# Side-chain swaps in a nanobody against acyl carrier protein phosphodiesterase

The target, an acyl carrier protein phosphodiesterase from Alteromonadaceae: MNYLAHIHLAHITDTSMLGNFFGDFVKGSDLSHLNDEHQLGIQLHRRIDSYTDSHAQVKALRALFPKSIRRMSGIVIDIYFDHLLCANWAQFTDRELDKLLGHFYAEVEQYPHSISERFQQVREGLLTHRWLSDYQYAESCERSFLQIERRLGHRVLFANEAIEFIQHNEQELQSSFLAFYPELIEFSHAKVEELVHKQSRI

The starting binder, a nanobody: EVQLVESGGGLVQAGGSLRLSCAASGFDVDEFAMGWYRQAPGKQRVVVASIFVDISLNYPDSVKGRFTISRDNAKNTVYLQMNSLKPEDTAVYYCAKLSGRTESPTHWGQGTQVTVSS

The predicted pose of the binder on its target:
Amino acid sequence: MNYLAHIHLAHITDTSMLGNFFGDFVKGSDLSHLNDEHQLGIQLHRRIDSYTDSHAQVKALRALFPKSIRRMSGIVIDIYFDHLLCANWAQFTDRELDKLLGHFYAEVEQYPHSISERFQQVREGLLTHRWLSDYQYAESCERSFLQIERRLGHRVLFANEAIEFIQHNEQELQSSFLAFYPELIEFSHAKVEELVHKQSRI
Amino acid sequence: EVQLVESGGGLVQAGGSLRLSCAASGFDVDEFAMGWYRQAPGKQRVVVASIFVDISLNYPDSVKGRFTISRDNAKNTVYLQMNSLKPEDTAVYYCAKLSGRTESPTHWGQGTQVTVSS
Repeated sequence: MNYLAHIHLAHITDTSMLGNFFGDFVKGSDLSHLNDEHQLGIQLHRRIDSYTDSHAQVKALRALFPKSIRRMSGIVIDIYFDHLLCANWAQFTDRELDKLLGHFYAEVEQYPHSISERFQQVREGLLTHRWLSDYQYAESCERSFLQIERRLGHRVLFANEAIEFIQHNEQELQSSFLAFYPELIEFSHAKVEELVHKQSRI
Repeated sequence: EVQLVESGGGLVQAGGSLRLSCAASGFDVDEFAMGWYRQAPGKQRVVVASIFVDISLNYPDSVKGRFTISRDNAKNTVYLQMNSLKPEDTAVYYCAKLSGRTESPTHWGQGTQVTVSS
């Protein structure tokens, strides 16, 4: 899953949004430099990603991608699912998107430590431009794809084909998301209970 | 079912080289980020290399210039070439399938022992 989904799942499971956000930046099994709340958030983030990759709905969507960009299918789906989450926001929470994101931005701003160089770059852009709500608009996905192309040194050109795939498969993408995301919510609740139990036994 | 099987570990003298292999099944190695991790005795598992779309993403300073990650998509296999080995490189080495926007380990191999004697 992409940034917004992890923030949303943290909120509905009453786990750290900042901790879940760290899951994209903290690498390896050594989390001892982080507090228990952030460690739990990273662990949940990793289990969400594992569940998503193994889910039948997600695997079926990846199989629809042209072979030319199929290696990017996971990234394309993760980003577009953030758009679909915004488009269906009221189905999955009673909290307003802008209020939730305002709380998240405040947590990011107040965090005093560097996690990594990449975290600091993303943090700076995130706080300056506050772009997470832009996933309400499908056009924001193109910007994300172009940023990934640039980060890959333009050695993988996929953005135009990904947008074309999305346009031709909108119904399949939406139907798969609406079938998948409630199951991901249920999984996330059960996984938090398991992770909290493991943490208390230490 | 996702399976990762590491091989190529063993005993080697300091300054020597080893090539580890990770045979993958249940997914295509070019559709996900892949990583090599190591766990020294009494330590936690840490990343030593990762690769996405034939682009090496991470090397910590301790292995940079000595270790190289690569893949062979036809064999569905990921490699770790380890050169100029040091006693500090002694560990169990694990292959991992990564998920999401890269770098989140979701599946692990069983590990292969690398021992570097002084």

The site was mostly helical and chemically mixed. Binder Phe52, Val53 and Ile55 in CDR2 covered a patch formed by the target's hydrophobic Met72, Ile75, Leu152 and Val156, together with Arg71 and Arg155. CDR1 set Phe32 against target Asp53 and Arg62, while CDR3 met polar target residues including Lys27, Asp49 and Asp53.

Residues are numbered sequentially along each chain, not by an antibody scheme. All structures and effects described here came from computation, and none was measured experimentally. Each mutant was built on the best design so far, called the parent.

## I55V

This CDR2 swap was predicted to weaken binding. Binder Ile55 had rested against target Leu152 and Arg155. Valine is one carbon shorter and may have covered them less well, but the mutant could not be placed reliably on the target. The parent was kept.

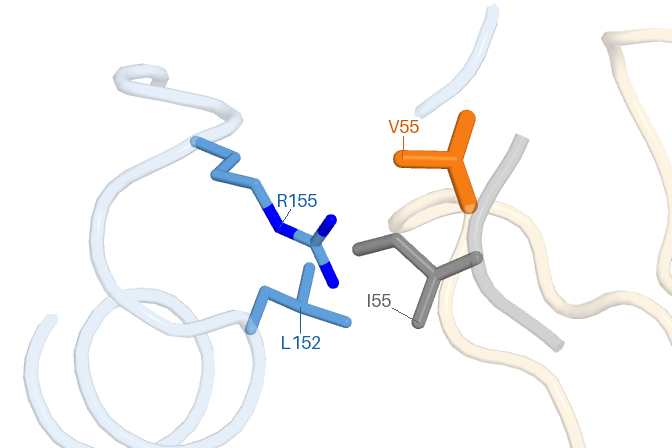
I55V overlaid on the parent's pose, with the old side chain gray, the new one orange, and target Leu152 and Arg155 blue. Here and below, any dashes link polar atoms that lie close in one sampled model; a bond that most other predictions lack is treated as absent in the text.

## E31W/G100R

Computed binding went down with this pair. Binder Glu31 had only grazed target Arg70 and Arg71, as Gly100 had target Asp53 and Ile75. Both swaps added bulk and made the binder more positive near target arginines. Crowding or repulsion was plausible, although no dependable model of the complex emerged to show either.

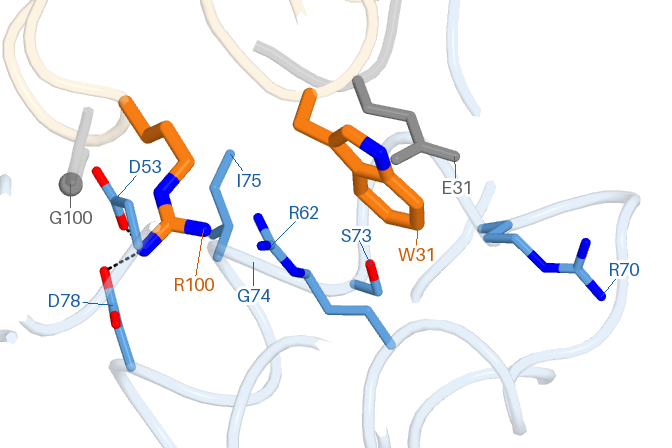
E31W/G100R with target Asp53, Arg62, Arg70, Ile75 and Asp78.

## F32W/F52M/R101Y

Together, these swaps lowered computed binding. In the parent, Phe32 lay against target Asp53 and Arg62, Phe52 covered target Met72 and Ile75, and Arg101 hydrogen-bonded to target Asn2 and Tyr3. With every CDR altered and the mutant's placement uncertain, no single swap could be blamed.

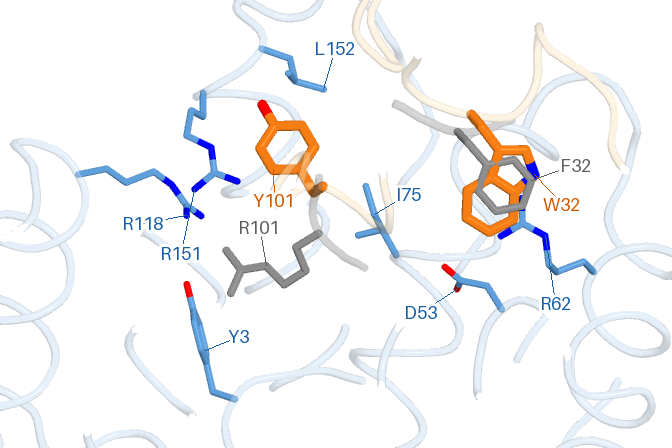
R101Y and F32W among target Tyr3, Asp53, Arg62, Ile75 and Arg118.

## F32Y/R101L

Predicted binding stayed about the same. Binder Tyr32 preserved the ring's contacts with target Asp53 and Arg62. Binder Leu101 gave up arginine's hydrogen bonds and its like-charge approach to target Arg118, settling against target Ile75 and Ile148 with a backbone hydrogen bond to Arg151. Gains and losses may have cancelled, and the starting design remained the parent.

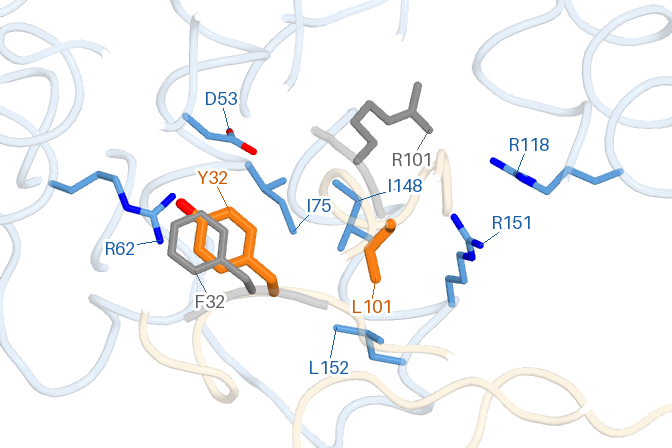
F32Y/R101L with target Asp53, Arg62, Ile75, Ile148 and Arg151.

## V53A/R101L

This combination was predicted to strengthen binding. Binder Leu101 again exchanged target Asn2 and Tyr3 for Ile75, Ile148 and Arg151. Binder Ala53 only brushed target Arg71 and Val156, where valine had sat closely.

Replacing a positive charge near target Arg118 with hydrophobic packing made chemical sense, but the same leucine had brought no net gain beside F32Y. Either alanine helped here or tyrosine had offset a benefit earlier. Both V53A and R101L were carried forward.

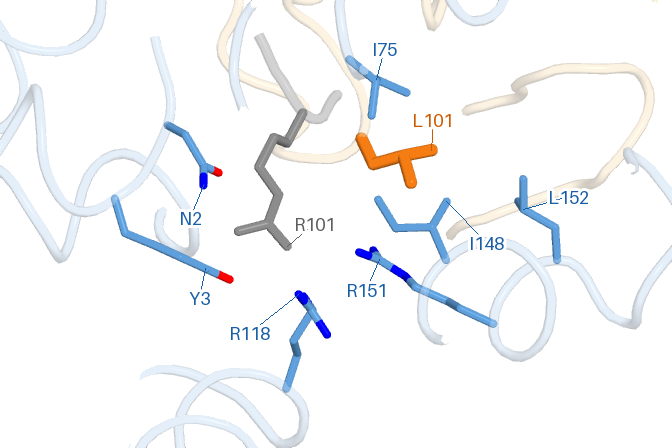
R101L with target Asn2, Tyr3, Ile75, Arg118, Ile148 and Arg151.

## D30E

Lengthening this CDR1 acid left computed binding essentially unchanged. Binder Asp30 had formed a salt bridge with target Arg71, which glutamate scarcely touched. A close approach between the binder's own Arg71 and target Arg71 also disappeared, so relief of repulsion may have balanced the lost bridge. The swap was not retained.

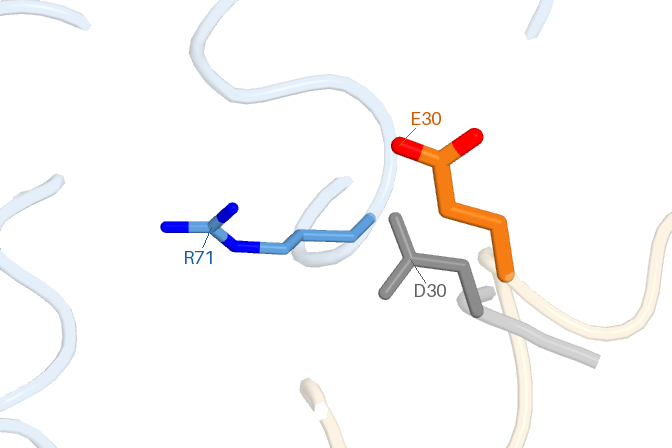
D30E beside target Arg71.

## P105A

This CDR3 swap made little difference to predicted binding. Binder Pro105 had leaned on target Arg46, whereas alanine hardly reached it, and binder Leu101 lost its contact with target Ile148. Those contacts apparently contributed little in this setting. Proline stayed in the parent.

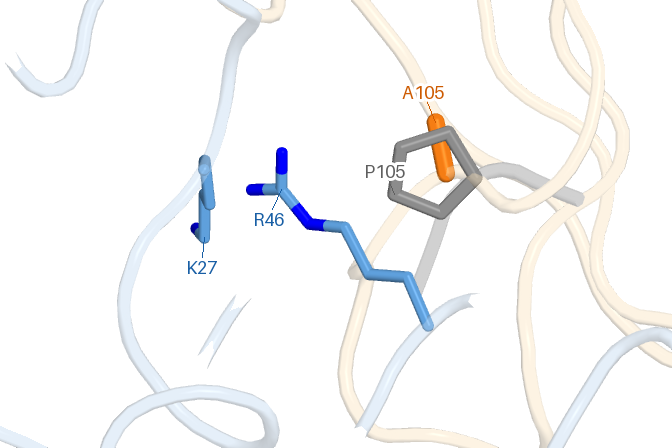
P105A with target Lys27 and Arg46.

## S99R

Computed binding fell with S99R. Binder Ser99 had touched target Asp49 and hydrogen-bonded to Asp53. Arginine formed salt bridges with target Asp49, Asp53 and Asp78, so the contacts alone did not explain the loss. Stripping water from a large charged group and fitting it into the interface may have cost more than the bridges returned. Serine was kept.

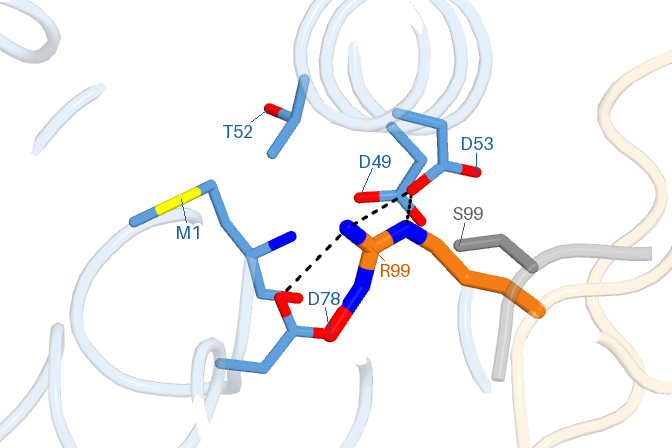
S99R among target Asp49, Thr52, Asp53 and Asp78.

## T102G

Removing this CDR3 side chain raised computed binding. Binder Thr102 had pressed against target Asp24, while glycine only skimmed target Lys27. The neighbouring binder Glu103 now lay against target Asp24 and gained a salt bridge to Arg151, although binder Leu101 lost its backbone hydrogen bond to that arginine. Binder Asn58 also gained a hydrogen bond to target Lys27.

Glycine's small size and flexible backbone probably let the loop settle differently. This mutant became the parent, carrying V53A/R101L/T102G.

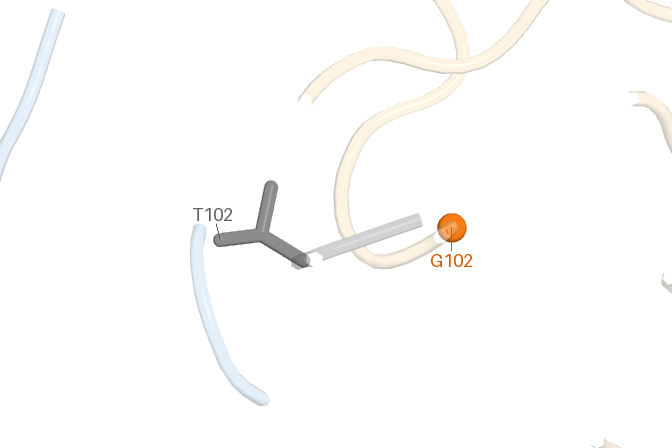
T102G, with the previous binder overlaid on the new pose.

## F32G/F52M

These swaps were predicted to weaken binding greatly. Binder Gly32 lost the ring's contact with target Asp53, and binder Met52 still reached target Met72 and Ile75 but no longer Leu152. Farther away, the binder's framework Tyr37 and Arg45 lost hydrogen bonds to target Lys27 and Ser29. Removing both rings seemed to disturb the seating of the whole nanobody, and the pair was dropped.

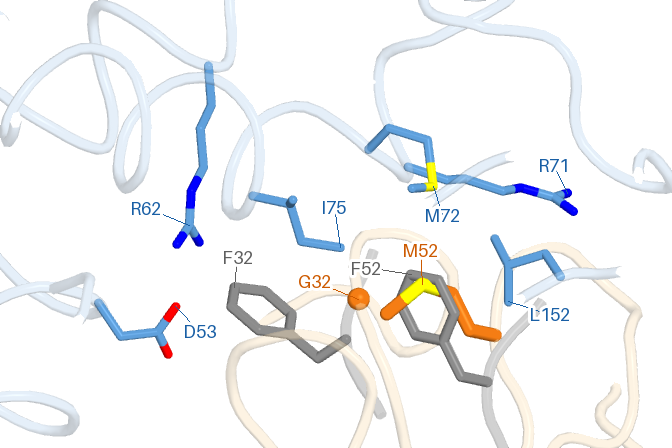
F32G/F52M with target Asp53, Arg71, Met72, Ile75 and Leu152.

## E31D/P105K

Computed binding dropped sharply for this mutant. Binder Glu31 had contacted target Arg70, and Pro105 target Arg46; the new contacts could not be established. Since alanine had been tolerated at 105, losing proline was an unlikely sole cause. Lysine may have been repelled by target Arg46, or the shorter acid may have lacked reach.

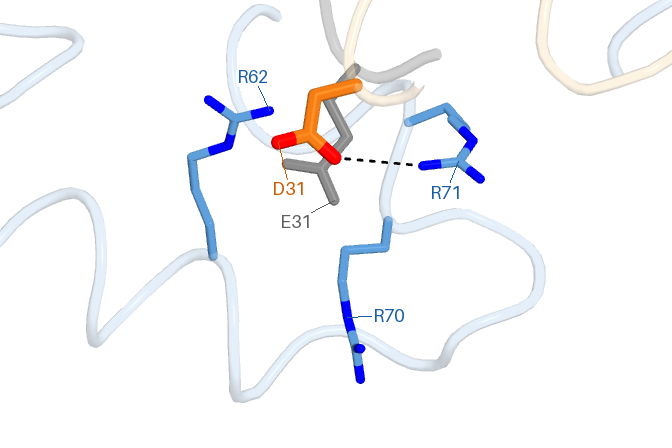
E31D near target Arg62, Arg70 and Arg71.

## F52E/E103K

A large loss of predicted binding followed these swaps. One put a charge where binder Phe52 had covered hydrophobic target Met72, Ile75 and Leu152. The other reversed the charge of binder Glu103, which had paired with target Arg151 despite lying near Asp24. Either could have been costly, but there was no trustworthy bound structure to inspect.

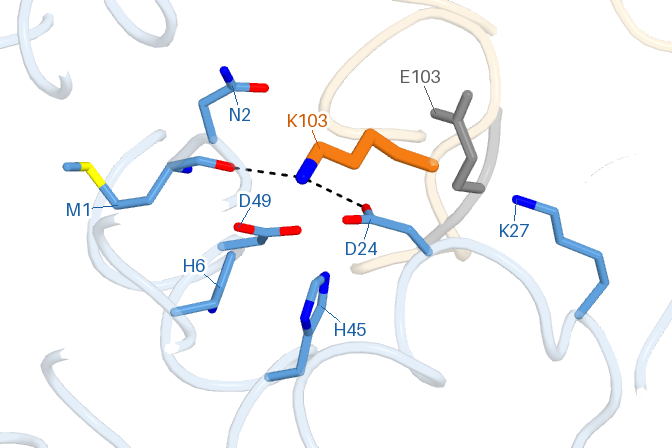
E103K with target Asp24, Lys27, His45 and Asp49.

## G100D/E103G

Here computed binding went down steeply. Binder Gly100 had lightly touched target Ile75, and aspartate brought a negative charge close to target Asp24. Binder Gly103 lost glutamate's salt bridge to target Arg151, and the framework hydrogen bonds to target Lys27 and Ser29 vanished. The loop thus still held an acid near target Asp24, apparently without a compensating bridge. The parent stood.

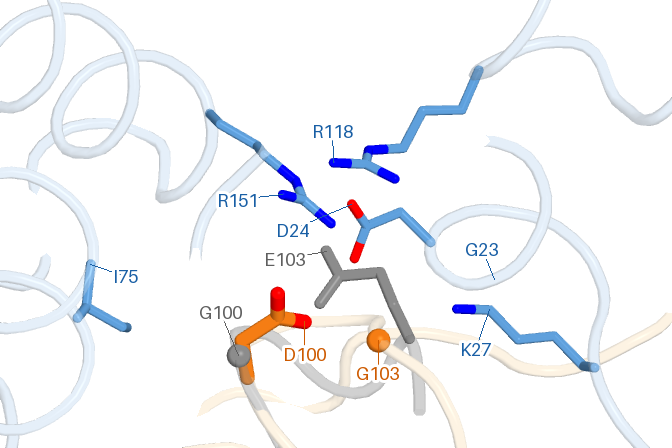
G100D/E103G among target Asp24, Lys27, Ile75, Arg118 and Arg151.

## A53E/T106R

This pair was predicted to weaken binding severely. Binder Ala53 had sat against target Arg71, and Thr106 against target Asp49 and Ser50. Both new charges looked complementary, yet the mutant found no well-defined position on the target. The longer side chains may not have fitted, and neither was adopted.

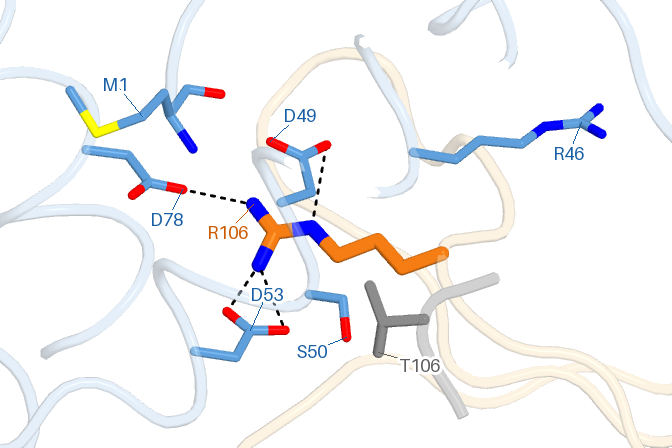
T106R with target Arg46, Asp49, Ser50 and Asp53.

## I55V/S56P/N58Y

Computed binding went up greatly with these swaps in CDR2. Binder Val55 kept isoleucine's contacts with target Leu152 and Arg155. Binder Pro56 just reached Arg155, where serine had made no consistent contact. Binder Tyr58 lay against target Lys27 without asparagine's hydrogen bond, and framework Val47 joined it there. Among the losses was binder Lys97's salt bridge to target Asp53.

Proline may have stiffened the loop, and tyrosine offered a broad face to lysine's aliphatic stem. Because I55V alone had lowered computed binding in the starting design, the gain probably depended on one or both of its companions. All three swaps were kept.

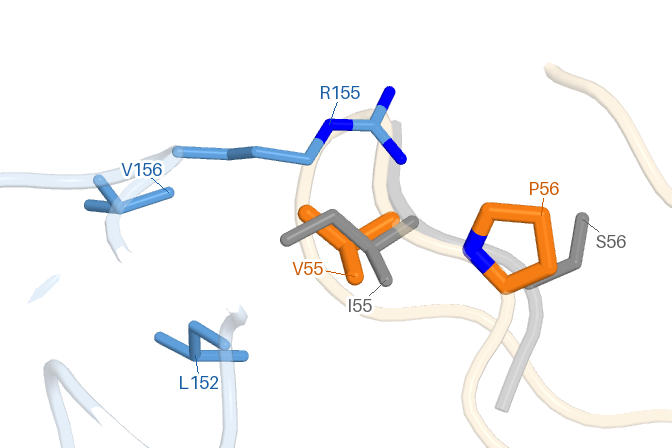
I55V and S56P beside target Leu152, Arg155 and Val156.

## V53A/I55V/S56P/N58Y/R101L/T102G

The best design overall, predicted to bind far more strongly than the start: EVQLVESGGGLVQAGGSLRLSCAASGFDVDEFAMGWYRQAPGKQRVVVASIFADVPLYYPDSVKGRFTISRDNAKNTVYLQMNSLKPEDTAVYYCAKLSGLGESPTHWGQGTQVTVSS

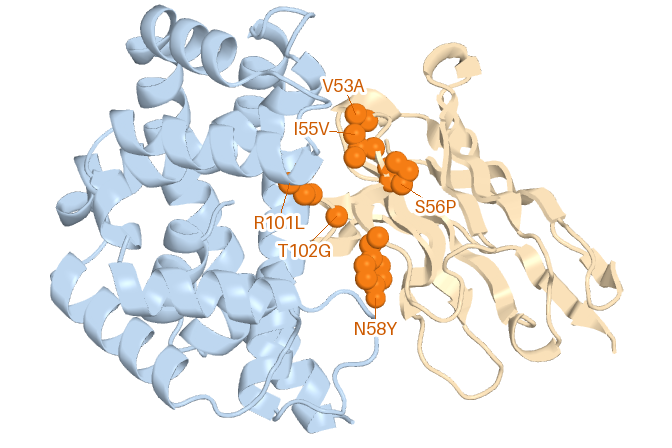
The final complex, with the target pale blue, the binder pale orange and side chains that differ from the start as orange spheres.

## What this target wants from a binder

The predictions favored a hydrophobic centre, with binder Phe52, Val55 and Leu101 covering target Met72, Ile75, Ile148 and Leu152. Around it, they favored an aromatic ring at binder position 32, small residues at 53, 99 and 100, and Pro56 with Tyr58, though most of these were tested only in combination. Glycine at 102 was the only swap to raise computed binding alone.

Polar contacts completed the modelled interface. Binder Asp30 and Glu31 paired with target Arg71 and Arg62, binder Glu103 with target Arg118 and Arg151, and framework Tyr37 and Arg45 held the target backbone at Lys27 and Ser29.

The predictions argued against removing the rings at binder positions 32 and 52 together, and against combinations that charged position 52 or 100 or removed Glu103. Facing target Asp49 and Asp53, they favored compact serine and threonine over arginine, however attractive the opposite charges looked.